The binder covers a patch of short helices and histidine-bearing loops on a NifB/NifX family molybdenum-iron cluster-binding protein from Parasutterella secunda. Nothing here has been tested at the bench: the structures and all effects on binding are model predictions.

Target sequence: MKIAIPIKNENIYQHFGMAAAFKIYDVVNGQVASTKVEQTNGRGHGAMLDILLAENVNCVICGGIGDGAMQALKQADIKLYAGIDGVADEAVTSLLAGNLQSNLEAACSKHQHAHHGQCQHDNCGQRGDCHCDCGK

Starting minibinder, 86 residues: SLYYNYQGMRLAPFTLYDMNGNVLMRMLYDPGWDAIIPLEVHQPIDENVKEAILDNAASIKEGQTRRIRAEVDGVERDYILVREVQ

Structure prediction before any mutation:
Amino acid sequence: MKIAIPIKNENIYQHFGMAAAFKIYDVVNGQVASTKVEQTNGRGHGAMLDILLAENVNCVICGGIGDGAMQALKQADIKLYAGIDGVADEAVTSLLAGNLQSNLEAACSKHQHAHHGQCQHDNCGQRGDCHCDCGK
Amino acid sequence: SLYYNYQGMRLAPFTLYDMNGNVLMRMLYDPGWDAIIPLEVHQPIDENVKEAILDNAASIKEGQTRRIRAEVDGVERDYILVREVQ
Repeated sequence: MKIAIPIKNENIYQHFGMAAAFKIYDVVNGQVASTKVEQTNGRGHGAMLDILLAENVNCVICGGIGDGAMQALKQADIKLYAGIDGVADEAVTSLLAGNLQSNLEAACSKHQHAHHGQCQHDNCGQRGDCHCDCGK
Repeated sequence: SLYYNYQGMRLAPFTLYDMNGNVLMRMLYDPGWDAIIPLEVHQPIDENVKEAILDNAASIKEGQTRRIRAEVDGVERDYILVREVQ
């Protein structure tokens, strides 16, 4: 299994489309076997997706992320843990221990809909007005 | 004058000024990817300034102006960020 995290230094970078690098974790038998850092070209969301596909990434852990990037990852069959903050290595440890959970409000701070201040990922009382796809 | 990303999401036009009123950069904000797409770059933009733009862009309404702050070479500097009318 390969996990990618957009990073700045040791920390999860909070602006997915502007990350200068991914830290990629190769997990074998539930443990990190190796890591590497892949530089982005610093521009263009297409280049970021190309890196994830070329590296055969199965899972992304990130902070802030917009609906377009989430949809692209879903279409590529990449599992997403979003709204995560802090040290990248610690997030991977938490994932492998079964303790990592997406923070949908932190990931999609701007997806306000008719139900102001609310994001009901699996159940929106207002049909059609809920555009929150964060962390599906 | 509106642009769309490759997934059909609308892009928002912004202009960054220094405190003297000089245009530093014109750009599009892509809310789908949380990314800046430069259109005109009049001088190099510090990475901390780009981060300050990203921290603010989603909450700035069309036609709104916001003063933003970033550390450049150890000094806090102010900038004016404008979301242009589309």

## Candidate 1: G32I

G32, in a binder loop, forms backbone hydrogen bonds with the backbone of target G68 and A69. With isoleucine here, the candidate ranks far lower and is dropped. The model cannot place it reliably, perhaps because this close approach depends on glycine's small size and flexibility.

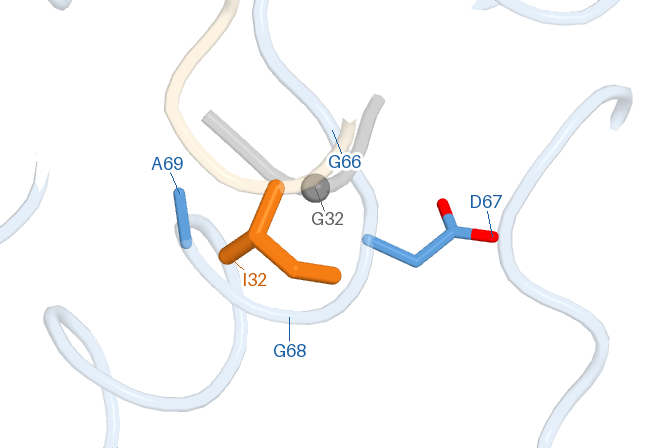
G32I beside target G66, D67, G68 and A69, with the old side chain gray, the new one orange and target residues blue. These views use one predicted model apiece and draw its polar contacts as dashes; the text follows the consensus of the predictions, so the two can differ.

## Candidate 2: P38A and L54E

Binder P38, on the third strand, has no consistent target contact, while L54, on the helix, rests against target H15 and M18. The pair comes out behind in the prediction. Its placement is uncertain; a charge in leucine's hydrophobic spot may be costly, though P38A could contribute.

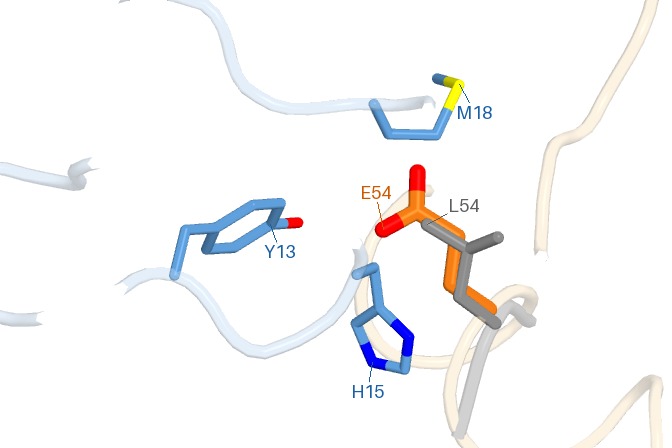
L54E laid onto the earlier design's pose, near target Y13, H15 and M18.

## Candidate 3: Y6V

Binder loop residue Y6 grazes target G46, L49 and A72. Predicted affinity increases with valine, and this becomes the working design. V6 only brushes target H45, but the binder shifts: its M9 now meets target D67, while its D30 loses a hydrogen bond to H45. Removing the bulky ring may let the loop settle better.

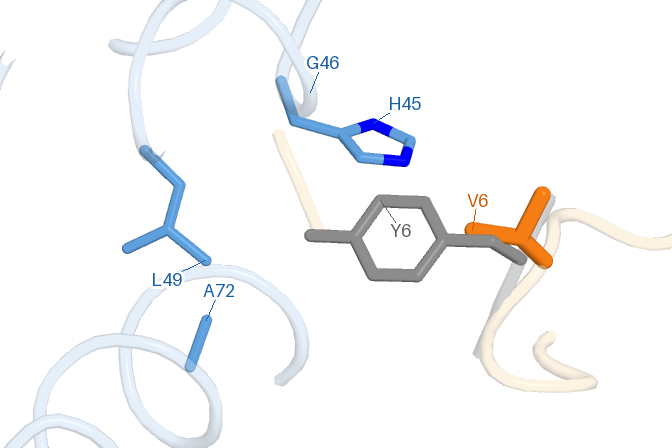
Y6V with target H45, G46, L49 and A72.

## Candidate 4: Q7F and A58S

Binder Q7, in the same loop, lies against target G68 and hydrogen-bonds to its backbone; helix residue A58 contacts target H111. The calculation strongly disfavors the pair and finds no dependable pose. Phenylalanine cannot make glutamine's side-chain hydrogen bond, a plausible cause, although A58S is not tested separately.

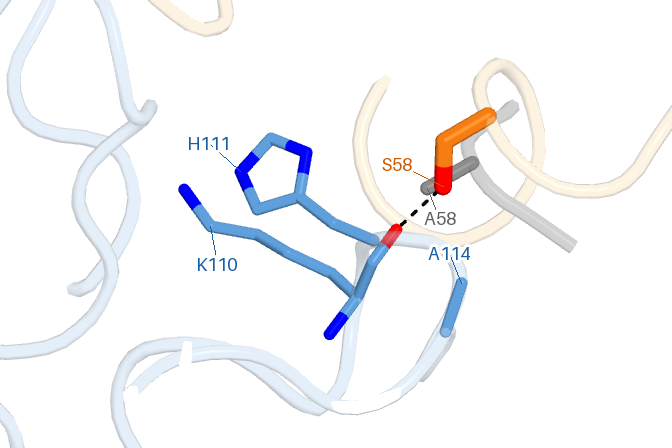
A58S near target K110, H111 and A114.

## Candidate 5: K50I

K50, on the binder helix, makes no lasting contact with the target. Isoleucine ranks about the same, so the working design keeps lysine. The pose moves and I50 skims target M18, apparently too lightly to matter.

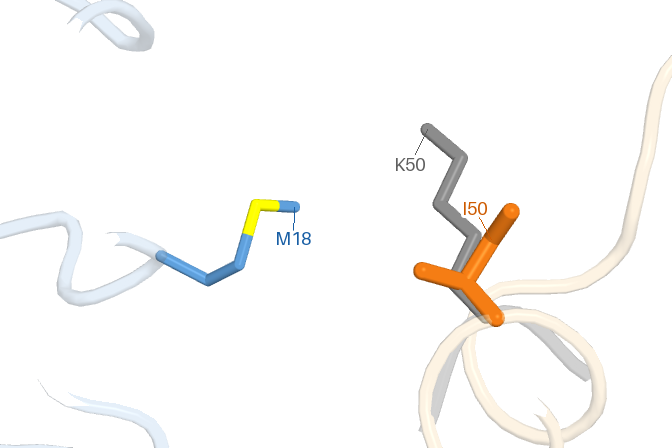
K50I beside target M18.

## Candidate 6: L54S

Serine replaces the binder leucine that lies against target H15 and M18. By the model, this candidate is less likely to bind. S54 still touches H15, but both it and binder A35 lose M18, and binder M9 leaves target D67. The shifted pose adds hydrogen bonds to target H45 and K8 and brings binder K50 against M18, which seemingly cannot replace leucine's hydrophobic packing.

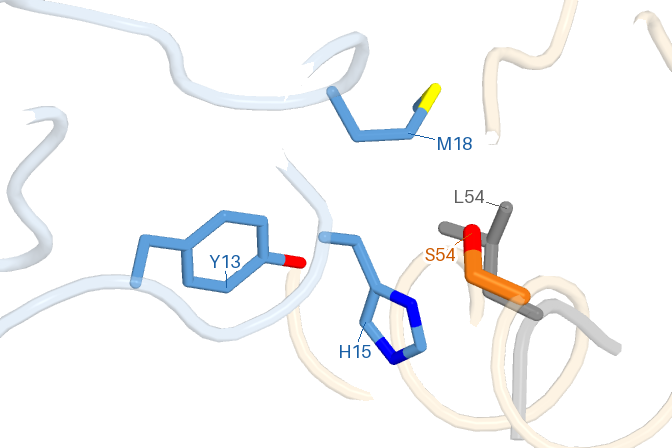
L54S with target Y13, H15 and M18.

## Candidate 7: E51K

E51, on the binder helix, forms a salt bridge with target K8. Predicted affinity decreases sharply when the charge is reversed. No reliable pose emerges, probably because attraction to K8 has become repulsion.

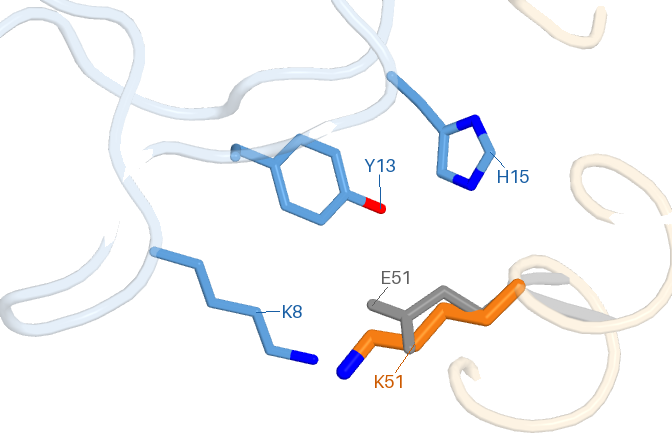
E51K laid onto the earlier design's pose, near target K8, Y13 and H15.

## Candidate 8: Y29D and W33Q

Binder Y29, on the second strand, just reaches target H111. Binder loop residue W33 nestles among target F16, H45, G68, A69 and A72, with a backbone hydrogen bond to G17. This candidate falls far behind in the prediction, without a settled placement. Losing tryptophan's broad ring is the likely cause, though Y29D may share the blame.

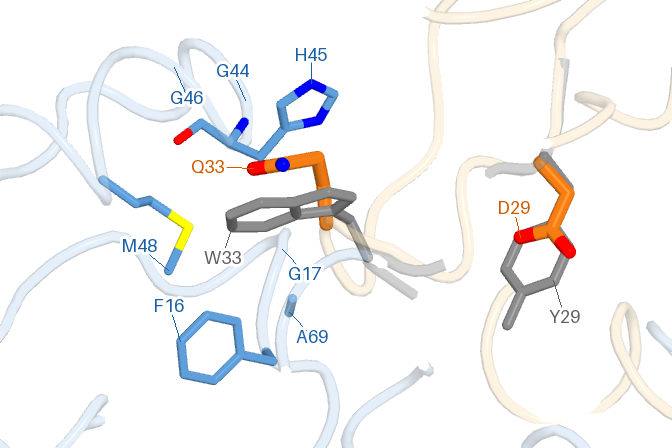
W33Q and Y29D laid onto the earlier design's pose, with target residues including F16, G17, H45 and A69.

## Candidate 9: N5E

Binder loop residue N5 lightly touches target H45. Glutamate ranks lower. E5 finds no stable partner, the pose shifts, binder Q7 loses its hydrogen bond to target G68, and binder M9 leaves D67 and G68. The added charge may unsettle the whole loop.

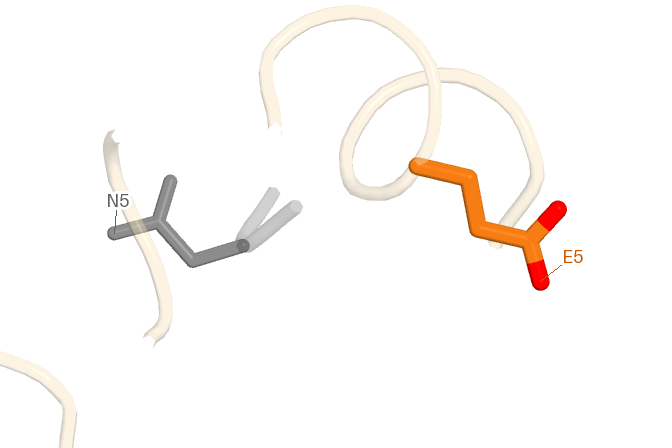
N5E, with the old binder laid onto the new pose and no target residue close enough to draw.

## Candidate 10: W33M and R83H

Binder W33 fills the space between target F16, H45 and A72, while R83, on the fifth strand, grazes target H116. The pair is much less likely to bind, by the model, and its position is unresolved. Methionine is hydrophobic but, like glutamine, lacks a large flat ring. That suggests shape matters here, though R83H clouds the comparison.

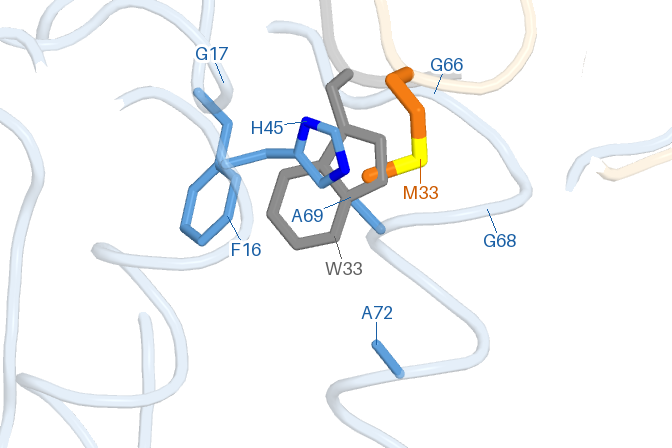
W33M among target residues including F16, H45, G68, A69 and A72.

## Candidate 11: V6E and E51D

Binder V6 brushes target H45, and binder E51 pairs with target K8. The candidate comes out ahead in the prediction, and both substitutions enter the working design. E6 has no persistent contact. D51 keeps the salt bridge and also sits against target Y13, hydrogen-bonding to it, while binder A58 gains contact with target K110. The shorter acid may fit this spot better, but neither substitution is tested alone.

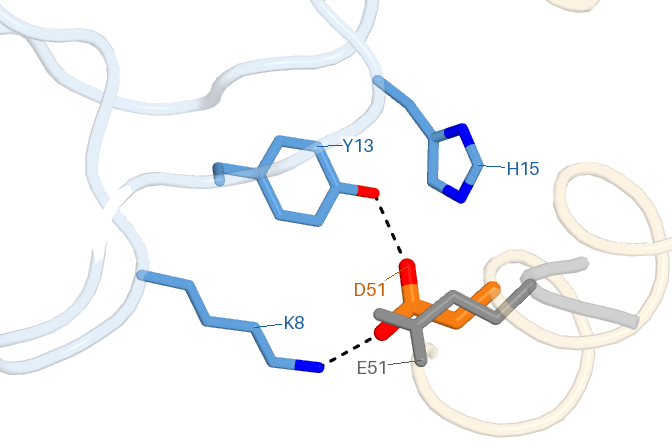
E51D with target K8, Y13 and H15.

## Candidate 12: P13L

P13, on the binder's first strand, has no regular target partner. Predicted affinity is essentially unchanged with leucine, which is not kept. L13 also stays out of the interface, and a new contact between binder S59 and target H113 seems to add little.

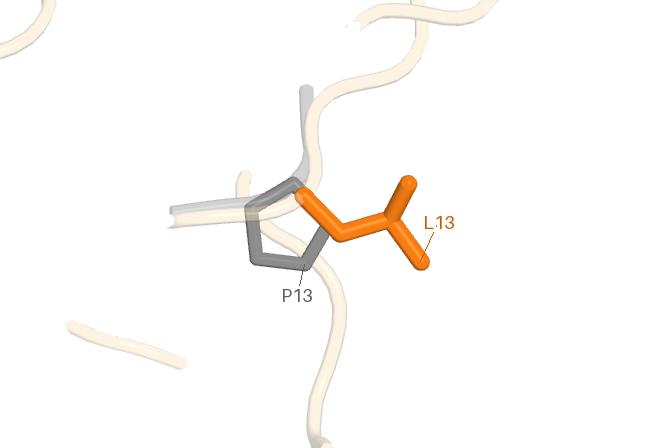
P13L, with no target residue close enough to draw.

## Candidate 13: K50I and K61R

Neither binder lysine, K50 on the helix or K61 in a loop, consistently touches the target. The calculation favors the pair, making this the working design. I50 grazes target M18, and R61 finds no steady partner. These contacts do not explain the gain, and K50I alone was neutral in an earlier background.

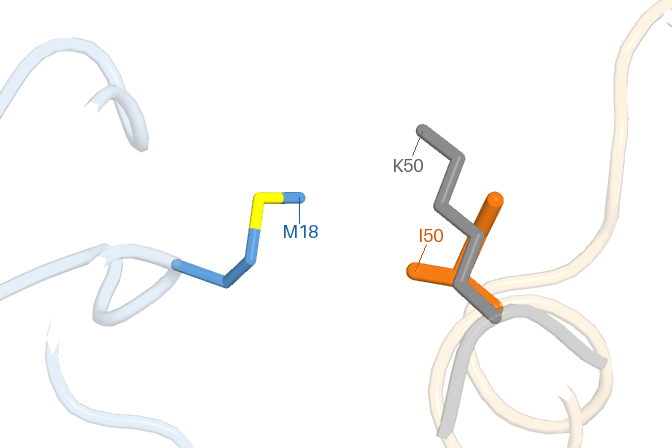
K50I next to target M18.

## Candidate 14: M9S and G32K

Binder loop residue M9 lies across target D67 and G68, and binder G32 hydrogen-bonds to the backbone of G68 and A69. Together the substitutions rank far lower. K32 keeps the backbone bonds and binder E47 reaches target K8, but S9 disengages and binder Q7 loses its hold on G68. Lost methionine packing, crowding by lysine, or both could be responsible.

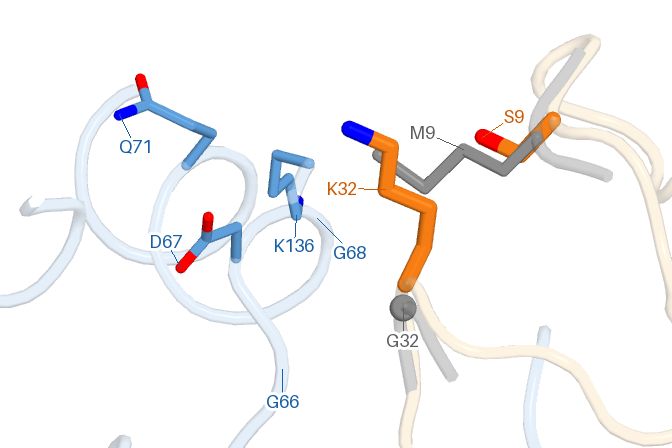
G32K and M9S with target G66, D67, G68, Q71 and K136.

## Candidate 15: L54W

Tryptophan replaces binder L54, which contacts target H15 and M18. The calculation heavily disfavors it and yields no trustworthy pose. The ring is probably too large; alongside the serine and glutamate results, this points to a medium-sized hydrophobic site.

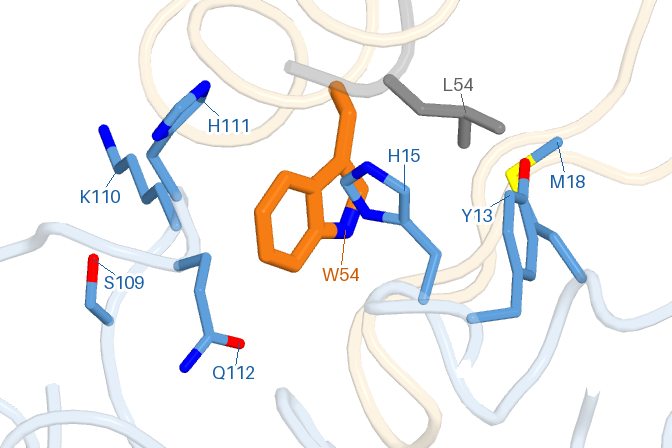
L54W with target residues including Y13, H15, M18, K110 and H111.

## Candidate 16: I36E

I36, on the binder's third strand, leans on target M18. Predicted affinity decreases with glutamate, so isoleucine stays. E36 still contacts M18, binder E47 gains a salt bridge to target K8, and binder A58 meets target H111. Holding a charge against methionine may cost more than these additions return.

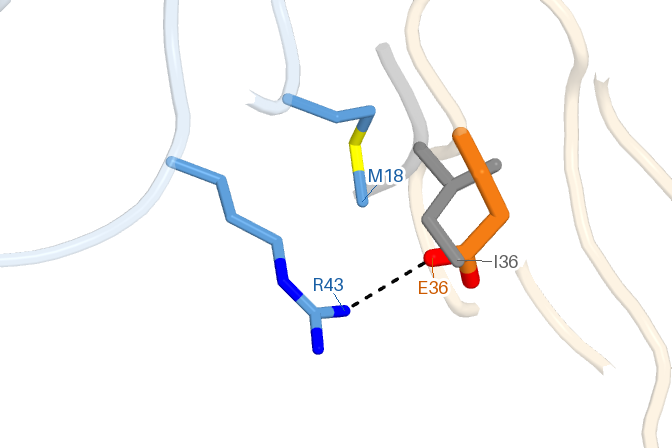
I36E with target M18 and R43.

## What the target wants

The best design is candidate 13, which ranks far higher than the start and differs from it by Y6E, K50I, E51D and K61R. Its interface is modelled with confidence.

Final sequence: SLYYNEQGMRLAPFTLYDMNGNVLMRMLYDPGWDAIIPLEVHQPIDENVIDAILDNAASIREGQTRRIRAEVDGVERDYILVREVQ

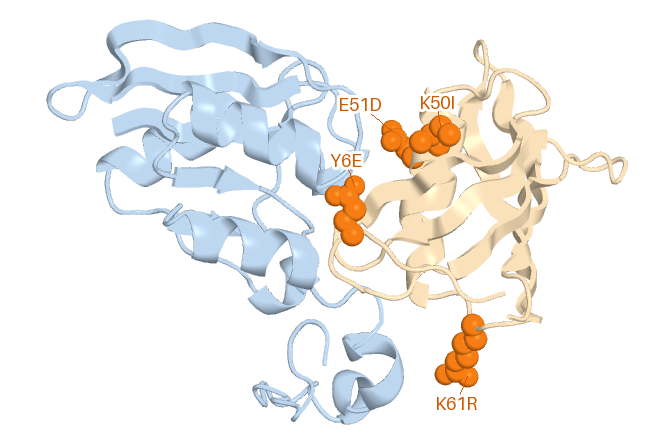
The final complex, with the target pale blue, the binder pale orange and side chains that differ from the start as orange spheres.

The predictions favor a binder loop with glycine at 32 and tryptophan at 33, bonding to the target backbone and setting a broad ring between target F16, H45 and A72. Nearby, binder Q7 and M9 supply a hydrogen bond and packing around target D67 and G68. The evidence for positions 7, 9 and 33 comes from paired substitutions.

Over target M18, the model prefers medium hydrophobic side chains at binder positions 36 and 54. Facing target K8, it prefers an acid at 51, where aspartate also reaches target Y13. Binder D34 and D55 hydrogen-bond to target H15 but are never varied.

The calculation argues against a positive charge at binder position 51, glutamate at 5 or 36, a small polar or oversized residue at 54, bulk at 32, and tyrosine at 6.